Scientist: A tryptophan on one strand of our target, a WYL domain-containing protein from Dorea, lies against a helix of the 78-residue minibinder.

The target sequence is MFQKVKEAIISHKMLCIVYVNTRGEVIERVICPLKMVYKAKSWYIKAFCMNKSDFRIFKLTRIIQVRIMEKFFNPMEFPQEEKKEIKANCENIILRFPQEMAYRIYDEFEVDEINQDDNGDFIISATMPIDEWLIGYLLSFGSKVCIIEPKYLKKIVYNEAKKICEQNKP

The starting binder is GEEFRFKNPREFERYLEELVEAMNRGGPDSERYLRRFLRAIDAYLANPPSVEVDLFARDGKLAVRLKPYDPRRRRREE

Co-folded model of the target and the binder:
């Protein structure tokens, strides 16, 4: 599957895909694949969807079947959001991690974002969008992360953890 | 493992660029380089990273680029 999508991107050929959407429905789409993106442990296809006449993102693992079509498409760019809008959604966050988290900290943050206190704890200062991805990312550290700023983010993560505890009561 | 340990995302990006260049040269080893490319990504980005990997066409050849994570693109997911 990966090879077929890669070949279609290089050759500018359309794909016919059988896809499972977020509602669990099996749908058929004709797409113009523009690029592949790896994020959050998953591959995605950024494409123009002929059926929707709009740009869409397809998760590779949700594609049941793919067929390269003999029909070509003209190069086009997947839309980007405005930088001003991006900056408006981003905030500086401050996190504390114990020294034992070094294996993730040095892999996941830039050198200028990483500081250490006298105890060897990491103090991370990073500018990031505050969204559902960030909440899931922070929860992936389990009890090893402490959110210092912003305080409202700390409250959001606390409430999610509380919901997790309630749903998993023995 | 140690096979895919990099100091920073830039060193990782250079490594991926070399694999993509090898894939673009073609020949019988192209599939082997693709498998190594996919393994390197899985190993390096095993924990939720602050970067995304873009794989796209440039001048009829495969190209790769790392960029900061951008959740706005997720709004168009099917």
């Amino acid at each position: 599957m990966f090879q077929k999508v890669k070949e279609a991107i290089i050759s500018h050929k359309m794909l016919c895909i059988v896809y499972v959407n977020t509602r669990g429905e099996v749908i058929e789409r004709v797409i113009c694949p523009l690029k592949m993106v790896y994020k959050a442990k998953s591959w995605y296809i950024k494409a123009f969807c002929m059926n929707k006449s709009d740009f869409r993102i397809f998760k590779l693992t949700r594609i049941i079947q793919v067929r390269i079509m003999e029909k070509f498409f003209n190069p086009m760019e997947f839309p980007q959001e405005e930088k001003k809008e991006i900056k408006a959604n981003c905030e500086n966050i401050i996190l504390r991690f114990p020294q034992e988290m070094a294996y993730r900290i040095y892999d996941e943050f830039e050198v200028d974002e990483i500081n250490q206190d006298d105890n060897g704890d990491f103090i991370i200062s990073a500018t990031m969008p505050i969204d559902e991805w960030l909440i899931g990312y922070l929860l992936s550290f389990g009890s090893k992360v402490c959110i210092i700023e912003p305080k409202y983010l700390k409250k959001i993560v606390y409430n999610e953890a509380k919901k997790i505890c309630e749903q998993n009561k023995p | 493992g140690e096979e895919f340990r990099f100091k920073n995302p830039r060193e990782f990006e250079r490594y991926l660029e070399e694999l993509v260049e090898a894939m673009n040269r073609g020949g019988p080893d192209s599939e082997r380089y693709l498998r190594r490319f996919l393994r390197a990504i899985d190993a390096y980005l095993a924990n939720p990273p602050s970067v995304e990997v873009d794989l796209f066409a440039r001048d009829g050849k495969l190209a790769v680029r790392l960029k900061p994570y951008d959740p706005r693109r997720r709004r168009r997911e099917e």

Colleague: That tryptophan is W43. Every structure and outcome here is a model's prediction, and none is an experimental finding.

Scientist: Changes are always in the binder, and the residues they touch are the target's. Take L to F at position 38, V to Y at 53, R to E at 76 and E to R at 78. L38 touches F2 and W43, V53 and R76 pair backbones with Y38 and I57, and E78 forms salt bridges with R29 and R56. Could this cost the binder some grip?

Colleague: Yes, the predicted grip loosens greatly, and no reliable pose emerges. Arginine facing the target's arginines may be repelled, though the bulkier rings could also interfere. We keep the starting sequence.

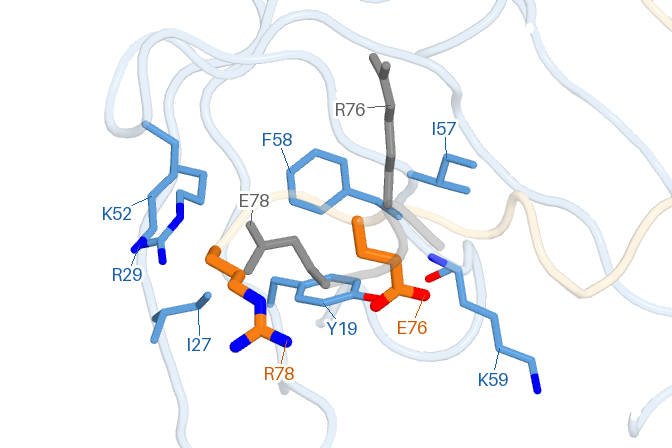
E to R at 78 and R to E at 76, overlaid on the earlier pose near target R29 and I57, with old side chains gray, new ones orange and target residues blue. The close-ups each come from a single predicted structure, whose polar contacts are dashed; the text goes by what most predictions agree on, which may be fewer bonds.

Scientist: Assess whether S to N at position 50, K to L at 67 and E to P at 77 damage binding. S50 grazes E108, strand residue K67 sits near K35 and K46, and tail residue E77 brushes Y44 and I57.

Colleague: They don't; predicted binding improves, making this the parent sequence. The pose shifts, P77 rests on Y44 and I57, and binder R72 gains a salt bridge to E113. Proline's nonpolar ring and the removal of lysine repulsion may both help.

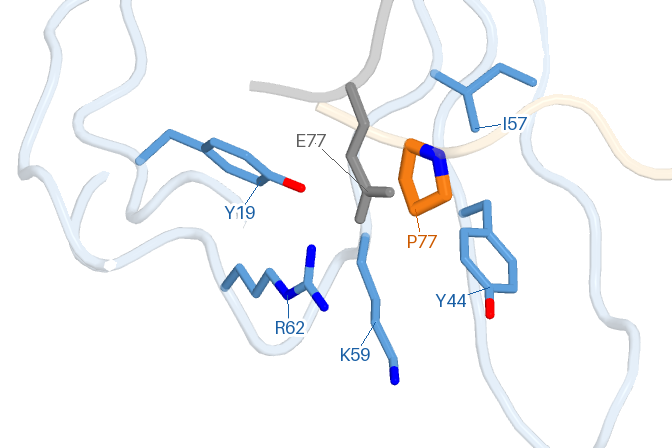
E to P at 77, near target Y44 and I57.

Scientist: What is your verdict on F to A at position 37, N to R at 50 and L to I at 62? Helical F37 lies against W43, N50 skims D107, and L62 contacts K6 and I10.

Colleague: A large hindrance, as modelled. R50 gains a salt bridge to E110 and I62 keeps the same partners, but A37 leaves W43. Losing that aromatic cover is the likeliest cause.

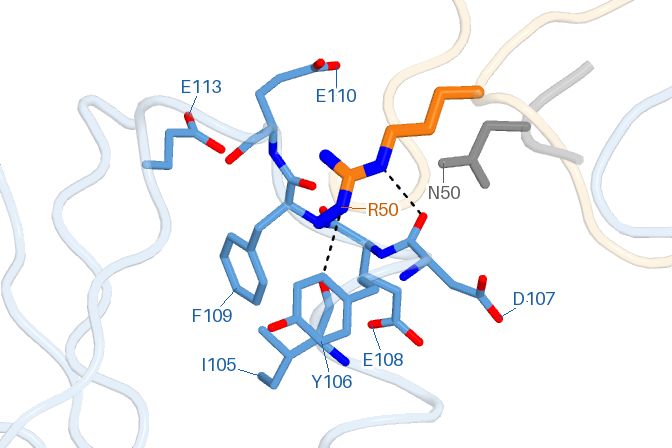
N to R at 50, near target D107 and E110.

Scientist: Indicate whether L to I at position 45 and Y to V at 69 raise, lower or preserve binding. Helical L45 touches Y38, and loop residue Y69 touches K39 and A40.

Colleague: They lower it in the prediction. I45 still meets Y38, but V69 has no lasting contact, perhaps because valine is too short to replace the ring.

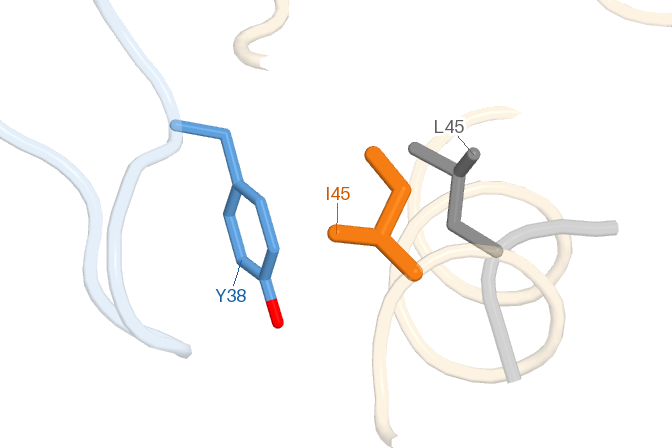
L to I at 45, beside target Y38.

Scientist: Could R to D at position 35, E to Q at 52, D to E at 54 and R to T at 75 weaken the grip? R35 has no regular partner, E52 touches V37, D54 bridges to K35, and R75 contacts F55, I57 and E81 near positive R56.

Colleague: No, the computed grip tightens, and this becomes the parent sequence. Q52 meets K39, the longer E54 keeps the bridge while reaching V37, and T75 lies on Y44 and I57. Shedding positive charge may suit this basic surface, though no change is isolated.

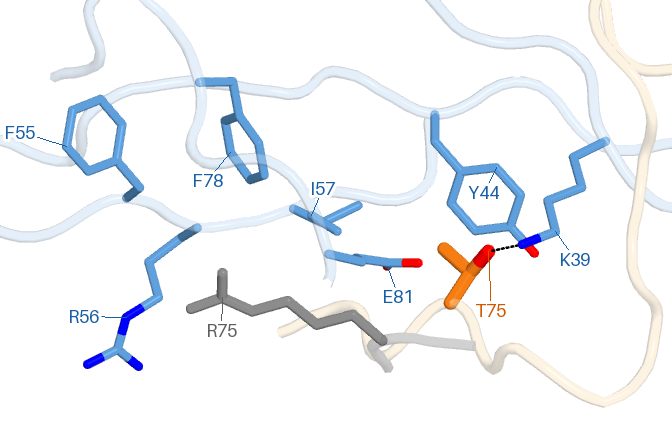
R to T at 75, near target Y44, R56 and I57.

Scientist: Assess whether F to W at position 37, L to W at 55, P to Q at 71 and P to R at 77 do damage. F37 touches W43, strand residue L55 touches F2, P71 touches W133, and P77 touches Y44 and I57.

Colleague: They do; predicted binding suffers badly, with no trustworthy pose. The tryptophans may crowd the nonpolar patch, or the tail may miss its prolines' stiffness.

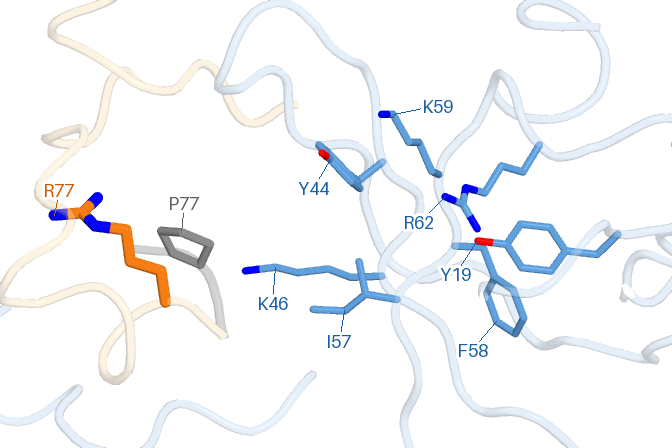
P to R at 77, near target Y44 and I57.

Scientist: Are Q to E at position 52, V to L at 53 and L to S at 55 a help, a hindrance or neither? Q52 contacts K39, V53 and L55 pair backbones with Y38 and M36, and L55 also covers F2.

Colleague: A predicted hindrance. E52 bridges to K39, L53 reaches W43 and the backbone pairing survives. But S55 abandons F2 and binder F37 slips off W43, suggesting that lost nonpolar packing outweighs the gains.

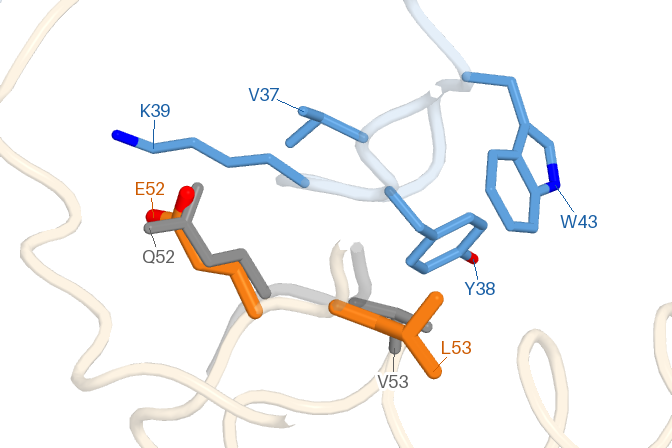
V to L at 53 and Q to E at 52, near target K39 and W43.

Scientist: Indicate how S to E at position 30 and L to T at 34 affect binding. On the helix, S30 has no stable partner, while L34 touches F2, Q3 and K6.

Colleague: They preserve it, by prediction. E30 bridges to K6, and T34 retains F2 and Q3. This end of the helix seems tolerant, but the parent sequence stays.

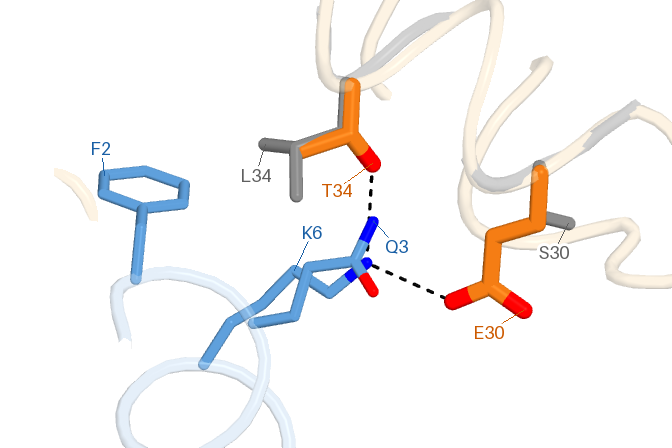
L to T at 34 and S to E at 30, near target F2, Q3 and K6, with the old binder overlaid on the new pose.

Scientist: Could E to T at position 3 and D to A at 42 cost some grip? E3 makes no lasting contact, and helical D42 hydrogen-bonds to Y38.

Colleague: No, the modelled grip stays about as before. A42 only grazes Y38, so that bond appears dispensable, perhaps because water can replace it. Neither change is kept.

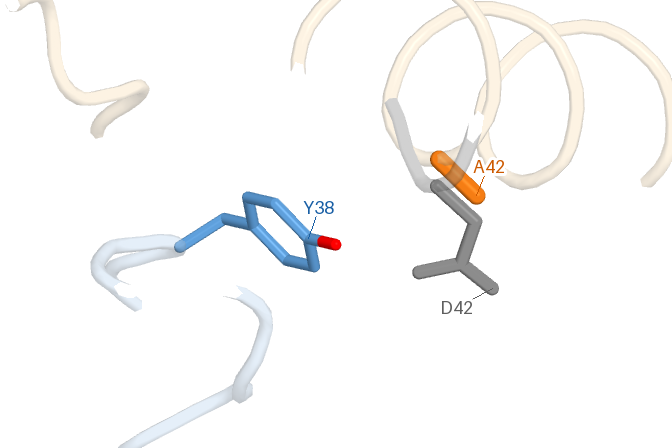
D to A at 42, beside target Y38.

Scientist: Assess whether R to V at position 65 and T to E at 75 damage binding. Strand residue R65 sits near positive K35, and T75 rests on Y44 and I57.

Colleague: They don't; predicted binding is stable. V65 removes the like-charge pairing, and E75 bridges to K39 and K46 but leaves Y44. Exposed salt bridges may barely repay the water they displace. The parent sequence stands.

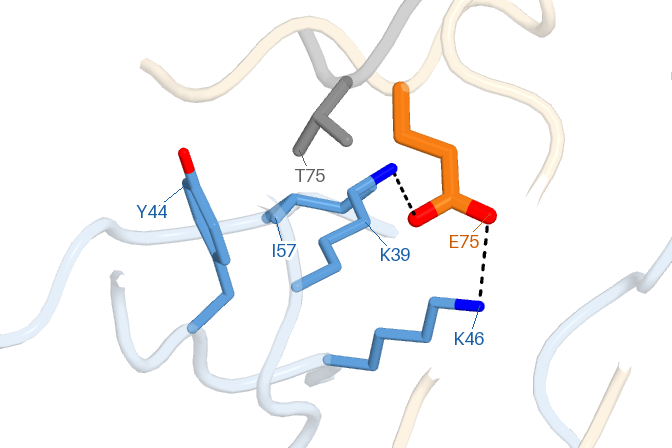
T to E at 75, near target K39, Y44, K46 and I57.

Scientist: Your verdict on L to R at position 34 and P to R at 71? L34 contacts F2, Q3 and K6, and P71 contacts W133.

Colleague: Neither help nor hindrance in the model, so we leave them. The pose shifts, and R71 merely brushes D107 and E108. R34 hydrogen-bonds to Q3 and still touches F2, its long stem perhaps standing in for leucine.

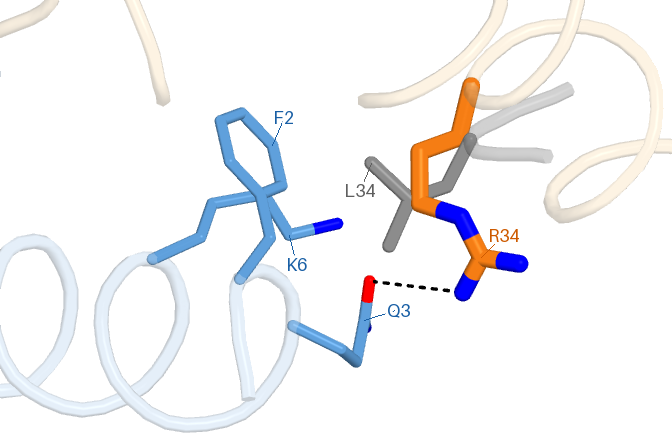
L to R at 34, near target F2, Q3 and K6.

Scientist: Indicate the effect of D to A at position 42, R to H at 73 and T to D at 75. D42 bonds to Y38, R73 touches E81 and bonds to K39 through backbone, and T75 touches Y44 and I57.

Colleague: Computed binding is preserved, and the parent sequence remains. A42 loses its bond and H73 moves to I86. D75 bridges to K39 and K46 but nears negative E81, which may offset the attraction.

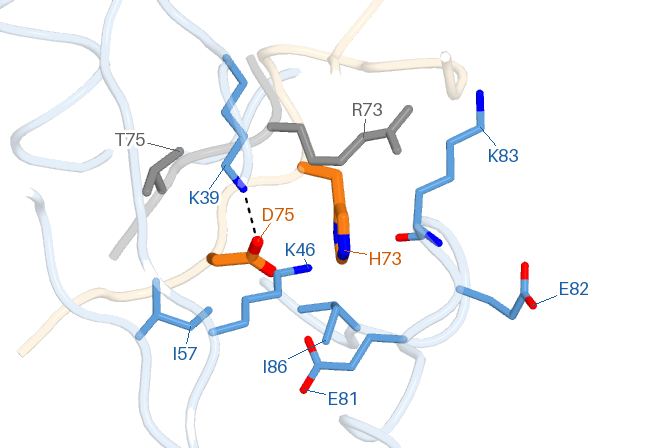
T to D at 75 and R to H at 73, near target K39, K46, E81 and I86.

Scientist: Could L to M at position 38, L to V at 62 and E to L at 78 loosen the grip? L38 touches F2 and W43, L62 touches K6 and I10, and E78 bridges to R29 and R56.

Colleague: Yes, the predicted grip loosens. M38 and V62 keep the same partners. L78 settles against I27 and F58 but cannot form salt bridges, which probably explains the loss.

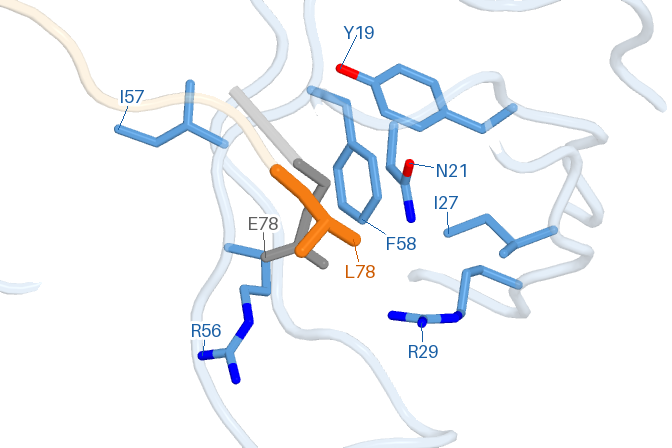
E to L at 78, near target I27, R29, R56 and F58.

Scientist: Assess whether I to V at position 41 and V to L at 51 do damage. Helical I41 lies against Y38 and W43, while strand residue V51 has no firm contact.

Colleague: They don't; modelled binding improves, giving a new parent sequence. V41 keeps both rings, L51 grazes Y38, and binder Y69 gains a hydrogen bond to the backbone of A40. The fit around Y38 may be better, but the contacts don't clearly explain the gain.

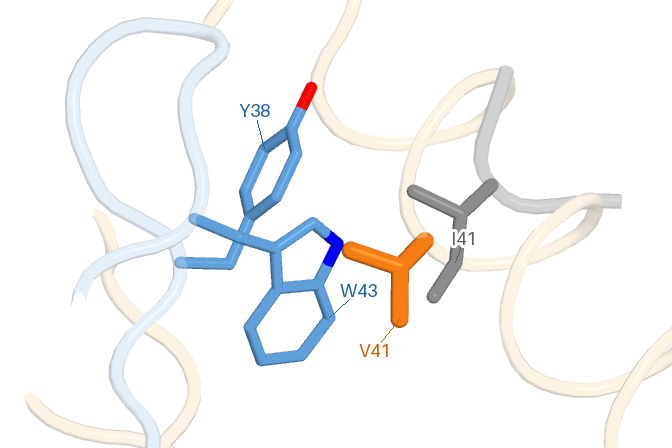
I to V at 41, beside target Y38 and W43.

Scientist: How do you judge L to P at position 51, F to L at 56, R to M at 76 and E to D at 78? L51 skims Y38, F56 skims I9, L34 and K35, R76 brushes I57 and others, and E78 bridges to R29 and R56.

Colleague: A severe hindrance, as predicted. The pose shifts, with L56 meeting K35 and M76 meeting K39, Y44 and I57. D78 loses the bridges and its backbone pairing with I57. Aspartate may be too short, and proline may distort the strand.

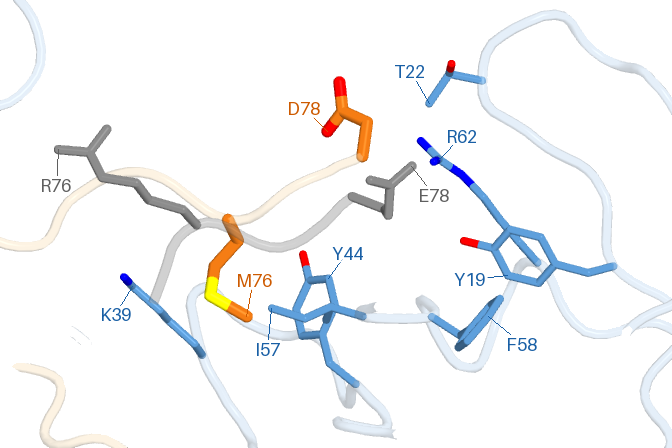
E to D at 78 and R to M at 76, near target Y19, Y44, I57 and R62.

Scientist: Indicate what F to Y at position 37, L to N at 51 and L to I at 55 do to binding. F37 touches W43, L51 grazes Y38, and L55 touches F2 and pairs with M36.

Colleague: They lower it sharply in the prediction. Y37 and I55 keep those partners, while N51 leaves Y38. Binder Y69 loses its bond to A40, and R72 its bridge to E113. Added polarity or different branching may disturb packing, though the contacts explain so large a drop poorly.

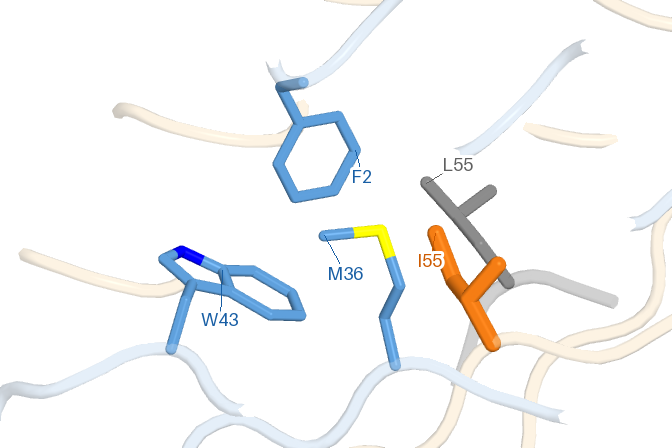
L to I at 55, near target F2, M36 and W43.

Scientist: Which design is best overall?

Colleague: The mutant that introduced V41 and L51, which also carries D35, N50, Q52, E54, L67, T75 and P77. It has a confidently modelled interface and is predicted to bind far better than the start.

Its sequence is GEEFRFKNPREFERYLEELVEAMNRGGPDSERYLDRFLRAVDAYLANPPNLQVELFARDGKLAVRLLPYDPRRRTRPE

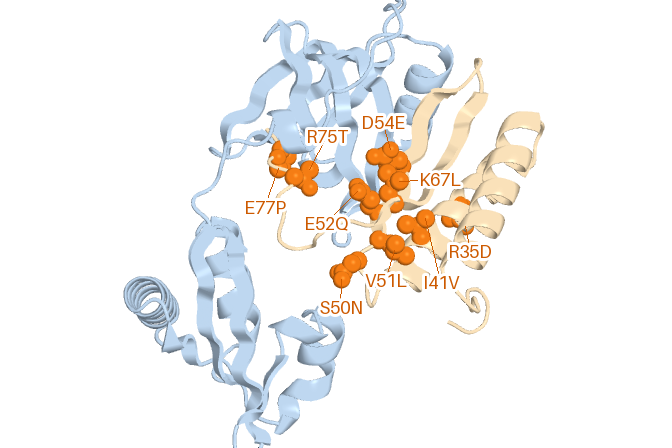
The final complex, with the target pale blue, the binder pale orange and side chains that differ from the start as orange spheres.

Scientist: So what does this target want from a binder?

Colleague: The predictions favor nonpolar cover for its F2, Y38 and W43, supplied by binder F37, L38, V41, L45 and L55. They favor a strand whose positions 53 and 55 pair with target Y38 and M36, with glutamate at 54 facing K35 and tyrosine at 69 reaching K39 and A40. In the tail, they favor proline at 77 against target Y44 and I57, and glutamate at 78 for R29 and R56.

Binder positions 34 and 42 look tolerant, and extra salt bridges from 30 or 75 bring no clear gain. Avoid replacing F37, L55 or E78, since every mutant that does so is predicted to bind less well, although each carries other changes too.